Interviewer: The target is a NIPSNAP domain-containing protein from the Nitrospinae/Tectomicrobia group.

Target sequence: MLYSLRTHHVAPGKMDDFHKLRREALPFFEKHGIRVVGYWKTEIGPSPCVVSLTAFQDWAHYEKAQGSLVADPEFKKLMGRFQGLSLRTETVILRPTDYSPLQ

Starting nanobody, numbered sequentially like the target: QVQLQESGGGLVQAGGSLRLSCAASGRTDGIDLMGWYRQAPGKERELVATITRYGYPYYADSVRGRFTIARDNAKNTVYLQMNSLNPEDTAVYYCNAARILTDGYGFERYWGQGTQVTVSS

Structure prediction before any mutation:
Amino acid sequence: MLYSLRTHHVAPGKMDDFHKLRREALPFFEKHGIRVVGYWKTEIGPSPCVVSLTAFQDWAHYEKAQGSLVADPEFKKLMGRFQGLSLRTETVILRPTDYSPLQ
Amino acid sequence: QVQLQESGGGLVQAGGSLRLSCAASGRTDGIDLMGWYRQAPGKERELVATITRYGYPYYADSVRGRFTIARDNAKNTVYLQMNSLNPEDTAVYYCNAARILTDGYGFERYWGQGTQVTVSS
Repeated sequence: MLYSLRTHHVAPGKMDDFHKLRREALPFFEKHGIRVVGYWKTEIGPSPCVVSLTAFQDWAHYEKAQGSLVADPEFKKLMGRFQGLSLRTETVILRPTDYSPLQ
Repeated sequence: QVQLQESGGGLVQAGGSLRLSCAASGRTDGIDLMGWYRQAPGKERELVATITRYGYPYYADSVRGRFTIARDNAKNTVYLQMNSLNPEDTAVYYCNAARILTDGYGFERYWGQGTQVTVSS
């Protein structure tokens, strides 16, 4: 499995709006075959962040699924509404170690 | 900008081998992924193999066990060793380099002009 770990640095005062739009985005991930492992918010630490983990079968699946998602016109409209809600997003692509419970 | 130059394509008989090379120049710091795609006449371009800057390779099922990808970070060069070639491997092979975007919307990608590989029966 290949994983995408994304950290969204939410703008001050925008967390409720961010969560609302994030919920609207969930059906698009399912539509394009992207499995969501989880969404987390900062409880203690650098704040305010929302962290997501998505899973892909392999690199070929990542390229096809991510490509079709960003090309979806309705998803593009939704992403336009995120303007000003997030200061930045960081993405790390991960592969599990052999000792990870999640493979 | 990153420029990619492929070499090593050509004509080979079935069962033969070829080694492709791709050298990256320009702003090459921070290239996270290098790899090879191919496009046969009348077919979609497909991913063949990729390798991360840490040396972790990926192979499409159609080439696994026959092709080997390797990367020399000091030279910003990626290699594709293609063994046990068959006519279905005939395609234009494109080198690709990618840098992850800090805003998280995928990769900034750079493509070579392609090199022809022709495998005769």

Designer: Every structure and binding outcome here is computed; nothing is measured.

Interviewer: The first mutant changes the nanobody by L33D, T50L, T102P and F107A. L33 and F107 pack on target W59, F107 also on Y62. T50 grazes W59, and T102 grazes T89 and E90. What happens?

Designer: Predicted affinity decreases sharply, leaving no reliable pose. Adding charge and removing a ring beside the target's tryptophan plausibly spoils hydrophobic packing.

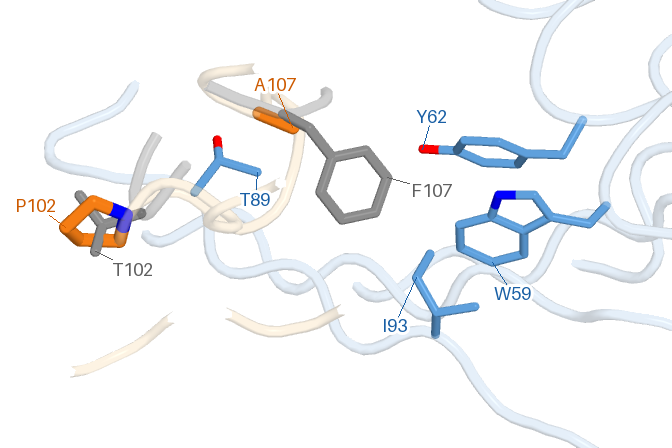
T102P and F107A overlaid on the parent pose near target W59, Y62 and T89, with old side chains gray, new ones orange and target residues blue. The close-ups each come from a single predicted structure, whose polar contacts are dashed; some don't hold up in repeat predictions, and the text doesn't count them.

Interviewer: What about L33F with D103H? L33 contacts target W59, while D103 brushes R6 and T89.

Designer: Predicted affinity decreases steeply, and placement is uncertain. Phenylalanine may crowd W59, or the acid near target R6 may matter.

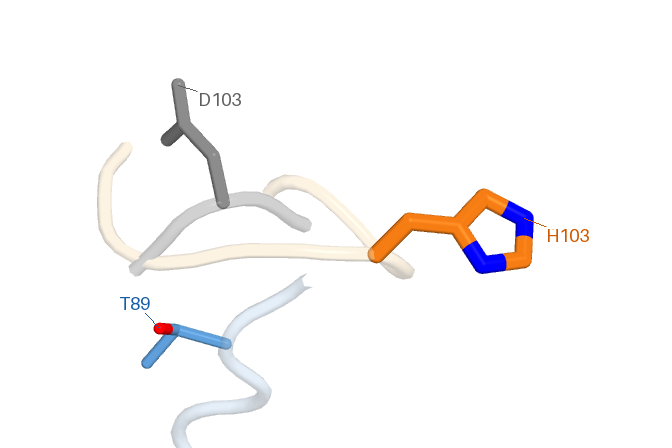
D103H overlaid on the parent pose, beside target T89.

Interviewer: And G104P with F107I? G104's backbone hydrogen-bonds to target R6, and F107 rests on W59 and Y62.

Designer: Predicted affinity decreases, with no dependable pose. Proline may constrain the CDR3 loop awkwardly here, or branched isoleucine may fit poorly.

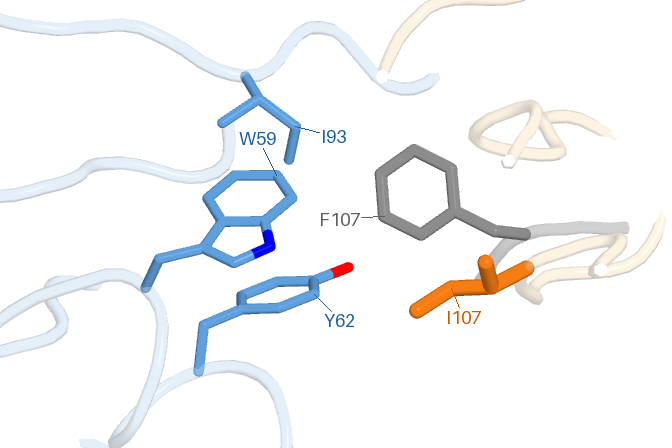
F107I overlaid on the parent pose, near target W59 and Y62.

Interviewer: Suppose F107I comes with G106S, at a glycine that skims target Y62?

Designer: There is a large decrease in predicted affinity and no trustworthy pose. The loop may need glycine's flexibility, though F107I is also suspect.

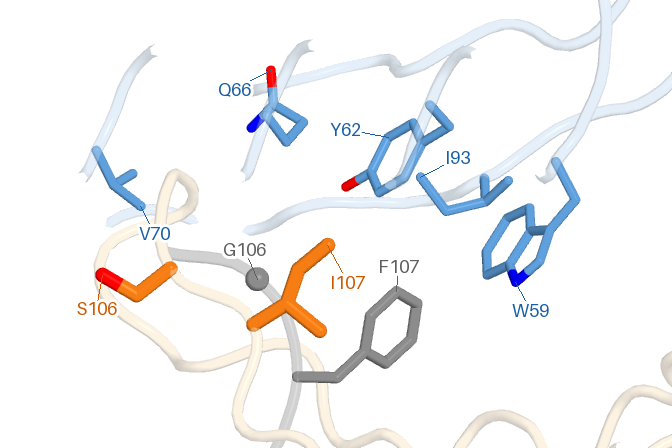
F107I and G106S with target W59, Y62 and Q66.

Interviewer: How about I100T and R109I? I100 packs on target T91, and R109 lightly touches E63.

Designer: Predicted affinity decreases greatly, and docking is unresolved. Losing hydrophobic bulk or the charge near E63 could be responsible.

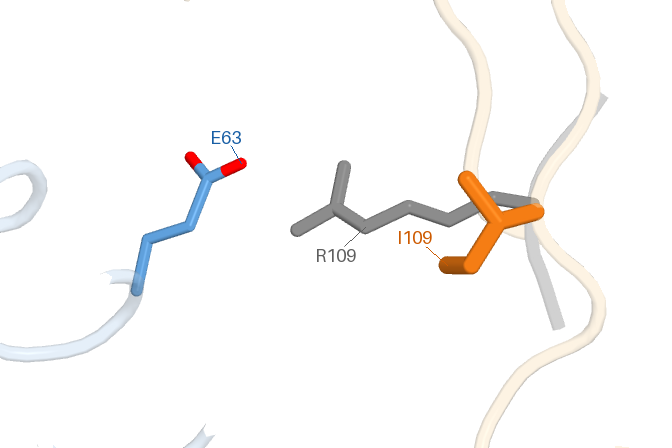
R109I overlaid on the parent pose, beside target E63.

Interviewer: Take A98M, T102H and R109H, all in CDR3. A98 has no lasting contact, T102 brushes target T89 and E90, and R109 brushes E63.

Designer: Predicted affinity increases, making this the parent sequence. M98 packs on target W59, Y62 and E63. H102 hydrogen-bonds to the backbone of strand residue T91, and H109 to E63, though binder Y37 and Y58 lose hydrogen bonds. Gripping both helix and strand probably helps, but credit cannot be divided.

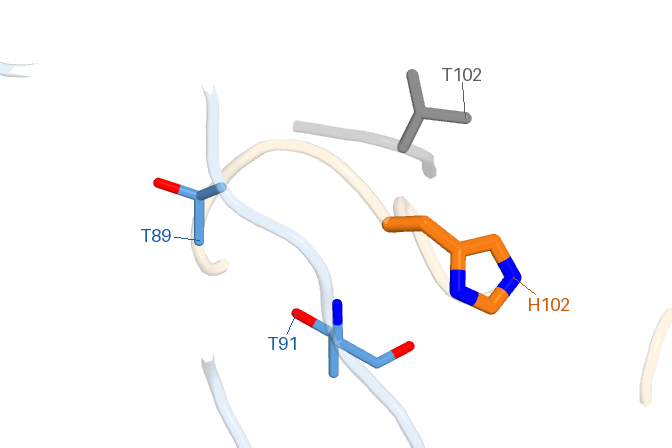
T102H with target T89 and T91.

Interviewer: Now M98A with F107L? M98 covers target W59, Y62 and E63, and F107 now lies along Y62, E63, Q66 and G67.

Designer: This becomes the parent sequence, as predicted affinity increases. A98 has no steady contact and L107 keeps only target Y62. Framework Y37 regains its hold on E63, so smaller side chains may let the framework settle closer.

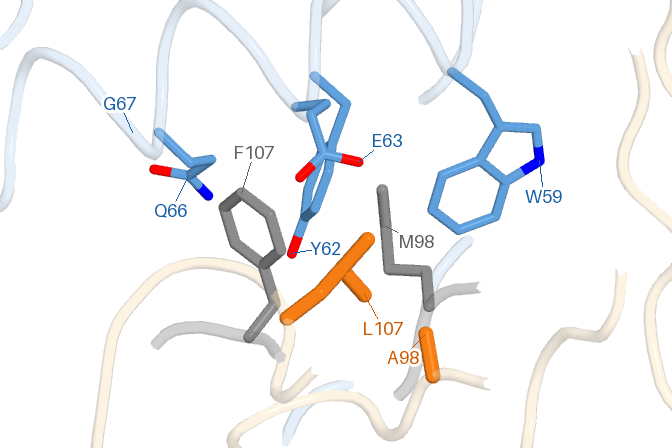
F107L and M98A with target W59, Y62, E63, Q66 and G67.

Interviewer: What of I100Y and H102L? I100 packs on target W59, T91 and I93, while H102 hydrogen-bonds to R6 and T91.

Designer: Predicted affinity decreases heavily, without a credible pose. Tyrosine may be too large between helix and strand, and leucine's side chain cannot hydrogen-bond.

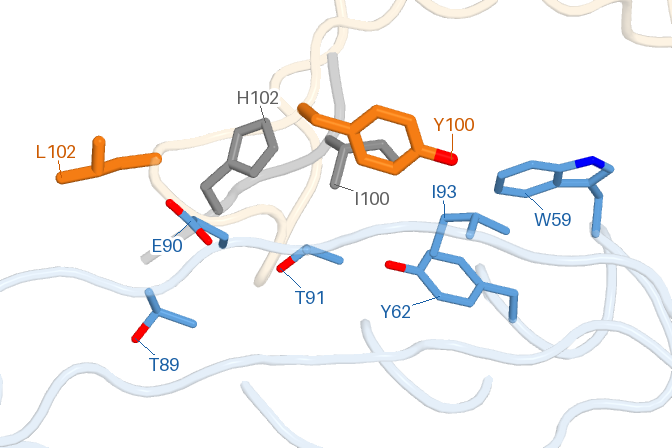
H102L and I100Y overlaid on the parent pose, near target W59, T91 and I93.

Interviewer: Consider L33F, D103Y, Y105F and G106S. L33 meets target W59, D103 hydrogen-bonds to T89's backbone, and G106 skims Y62 and Q66. Y105 hydrogen-bonds to R22 and packs among R6, F29, Q66, L69, V70, F75 and M79.

Designer: A large decrease in predicted affinity follows, with no settled pose. Two hydrogen-bonding groups go, but L33F and G106S also appeared in earlier setbacks, so the cause is unclear.

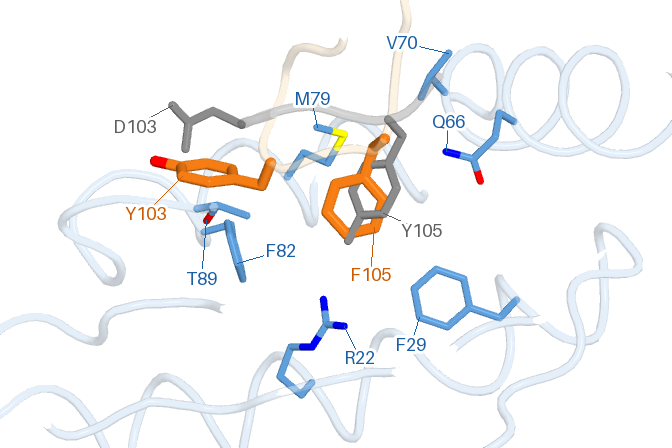
Y105F and D103Y with target R22, F29, M79 and T89.

Interviewer: And T50Y, Y58T and I100M? All three positions pack on target W59. Y58 also hydrogen-bonds to D58, and I100 reaches T91 and I93.

Designer: Predicted affinity decreases, and the pose shifts. Y50 hydrogen-bonds to target W59 and R95, but T58 only grazes R95 and M100 keeps just I93. Lost framework contacts suggest the reshaped surface seats less well.

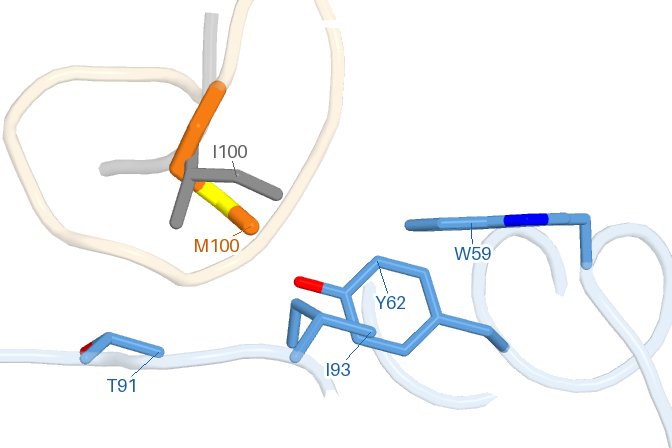
I100M with target W59, Y62, T91 and I93.

Interviewer: What about Y58F, L101H, G106P and L107F? Y58 hydrogen-bonds to target D58, L101 brushes T91, G106 skims Y62 and Q66, and L107 packs on Y62.

Designer: Predicted affinity decreases markedly, and no convincing pose emerges. Losing the tyrosine hydroxyl or stiffening the loop could explain it.

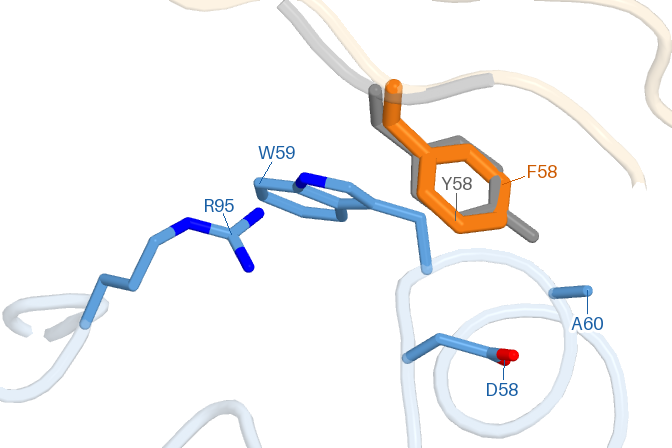
Y58F with target D58, W59, A60 and R95.

Interviewer: Then Y58T, L101Q and Y105R? Y58 holds target D58 and W59, L101 grazes T91, and Y105 sits among F29, V70, F75 and M79.

Designer: The decrease in predicted affinity is large. T58 trades target D58 for R95, Q101 still grazes T91, and R105 merely brushes Q66 and V70. A charge probably suits that hydrophobic patch poorly.

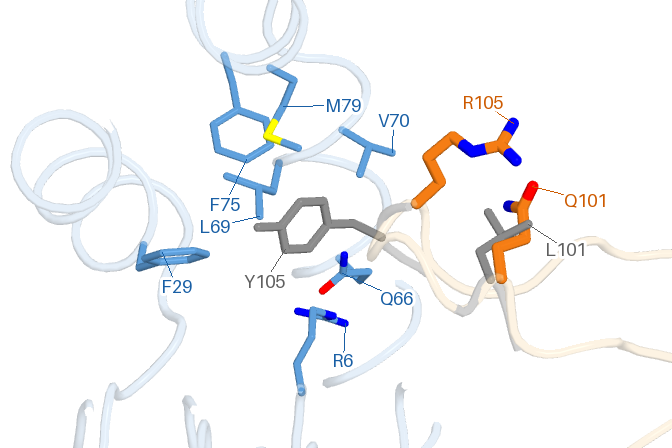
Y105R and L101Q with target F29, Q66, V70, F75 and M79.

Interviewer: How do G104T and Y105P fare? G104's backbone bonds to target R6, and Y105 occupies that same patch.

Designer: Predicted affinity increases, giving a new parent sequence. T104 keeps the bond, P105 packs only on target V70, and binder L101 gains a backbone hydrogen bond to T91. Several other hydrogen bonds disappear, so contacts alone don't explain it; the loop may be better preorganized.

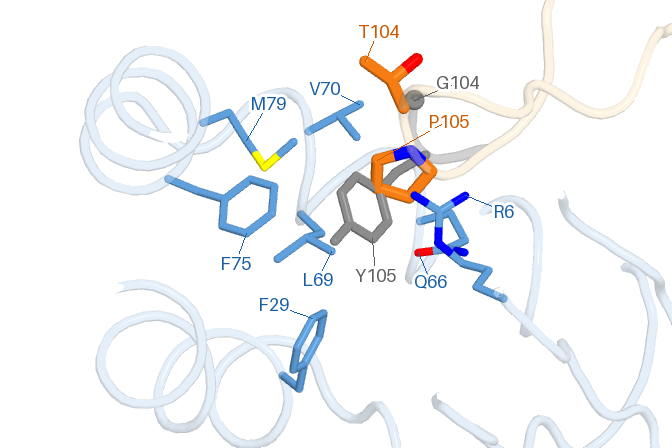
Y105P and G104T with target R6, V70, F75 and M79.

Interviewer: Take Y56D, A98M, R99K and L107F. The first three positions have no steady contacts, and L107 packs on target Y62 and E63.

Designer: Predicted affinity increases, and all four mutations enter the parent sequence. M98 reaches target E63, F107 extends to Q66 and G67, and P105 adds M79, although T104 loses its R6 bond. D56 and K99 make no steady contact. Removing this methionine and phenylalanine was favored earlier, so their value may depend on the surrounding loop.

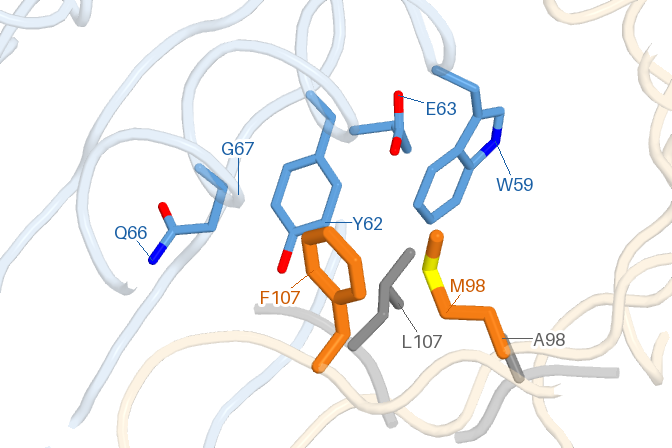
L107F and A98M with target Y62, E63, Q66 and G67.

Interviewer: What about Y58W, L101Q, F107T and H109N? Y58 holds target D58 and W59, L101's backbone bonds to T91, F107 lines the helix, and H109 packs on E63.

Designer: Predicted affinity decreases. Q101 adds a backbone bond to target R6, but W58 packs on R95 instead, T107 retains only Y62, and N109 hardly reaches E63. Thinner helix coverage is a likely cost.

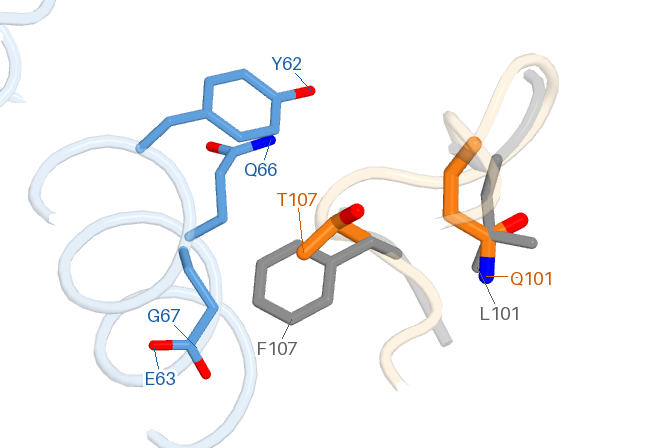
F107T and L101Q with target Y62, E63, Q66 and G67.

Interviewer: And T104S with F107P? T104 brushes target R6, while F107 covers Y62, E63, Q66 and G67.

Designer: Predicted affinity decreases substantially. S104's backbone bonds to target R6, and binder R45 forms a salt bridge with E63, but P107 keeps only Y62 and Q66. Binder Y37, L47 and Y58 lose contacts, suggesting proline disturbs the seating.

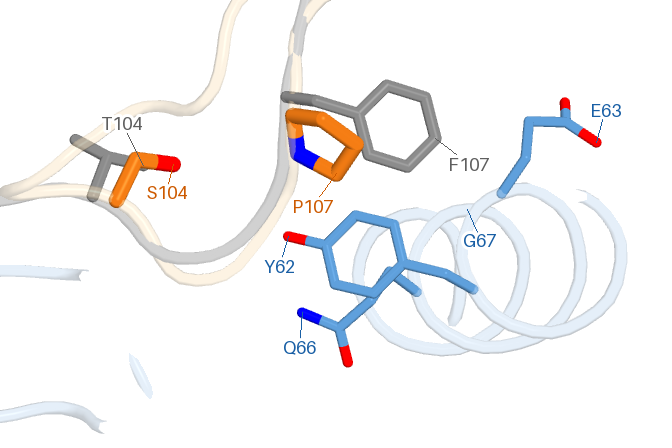
F107P and T104S with target Y62, E63, Q66 and G67.

Interviewer: What of H102D, P105Y and F107L? H102 bonds to target R6 and T91, P105 touches V70 and M79, and F107 lies along the helix.

Designer: Here predicted affinity decreases sharply. D102 keeps those bonds and Y105 refills the patch, but L107 gives up target Q66 and G67, and binder L101 loses its T91 bond. The acid beside target E90, or a looser loop, may outweigh the added contacts.

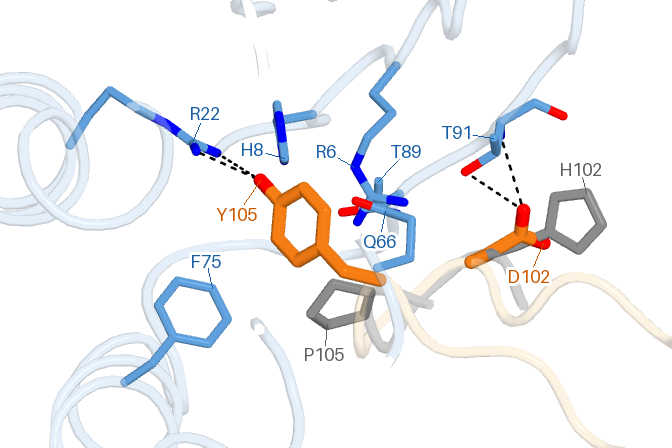
P105Y and H102D with target R6, R22, F75, T89 and T91.

Interviewer: Which design is best overall?

Designer: The one carrying Y56D, A98M, R99K, T102H, G104T, Y105P and R109H. Its predicted affinity is far above the start's, with a confidently modelled interface.

Final sequence: QVQLQESGGGLVQAGGSLRLSCAASGRTDGIDLMGWYRQAPGKERELVATITRYGDPYYADSVRGRFTIARDNAKNTVYLQMNSLNPEDTAVYYCNAMKILHDTPGFEHYWGQGTQVTVSS

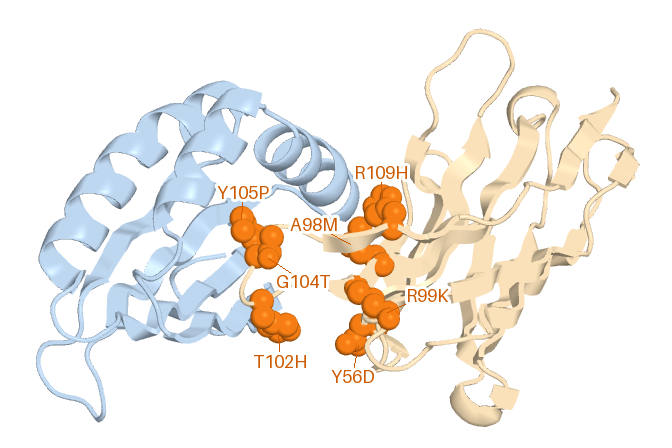
The final complex, target pale blue and binder pale orange, with side chains that differ from the start as orange spheres.

Interviewer: What does this target want from a binder?

Designer: The predictions favor surrounding target W59 with binder L33, L47, T50, Y58 and I100, with tyrosine at 58 also hydrogen-bonding to target D58 and isoleucine at 100 bridging helix and strand. Binder Y37, M98, F107 and H109 cover target E63; position 107 suits phenylalanine or leucine, depending on context.

Along the target's strands, they favor hydrogen bonds from binder L101's backbone, H102 and D103 to R6, T89 and T91. Compact proline at 105 suffices against target V70 and M79.

They disfavor mutants with charge at 33 or 105, aromatics at 33 or 100, small or branched-at-the-base residues at 107, or replacements for Y58 and G106. These mutations all came in combinations, so each warning is an inference.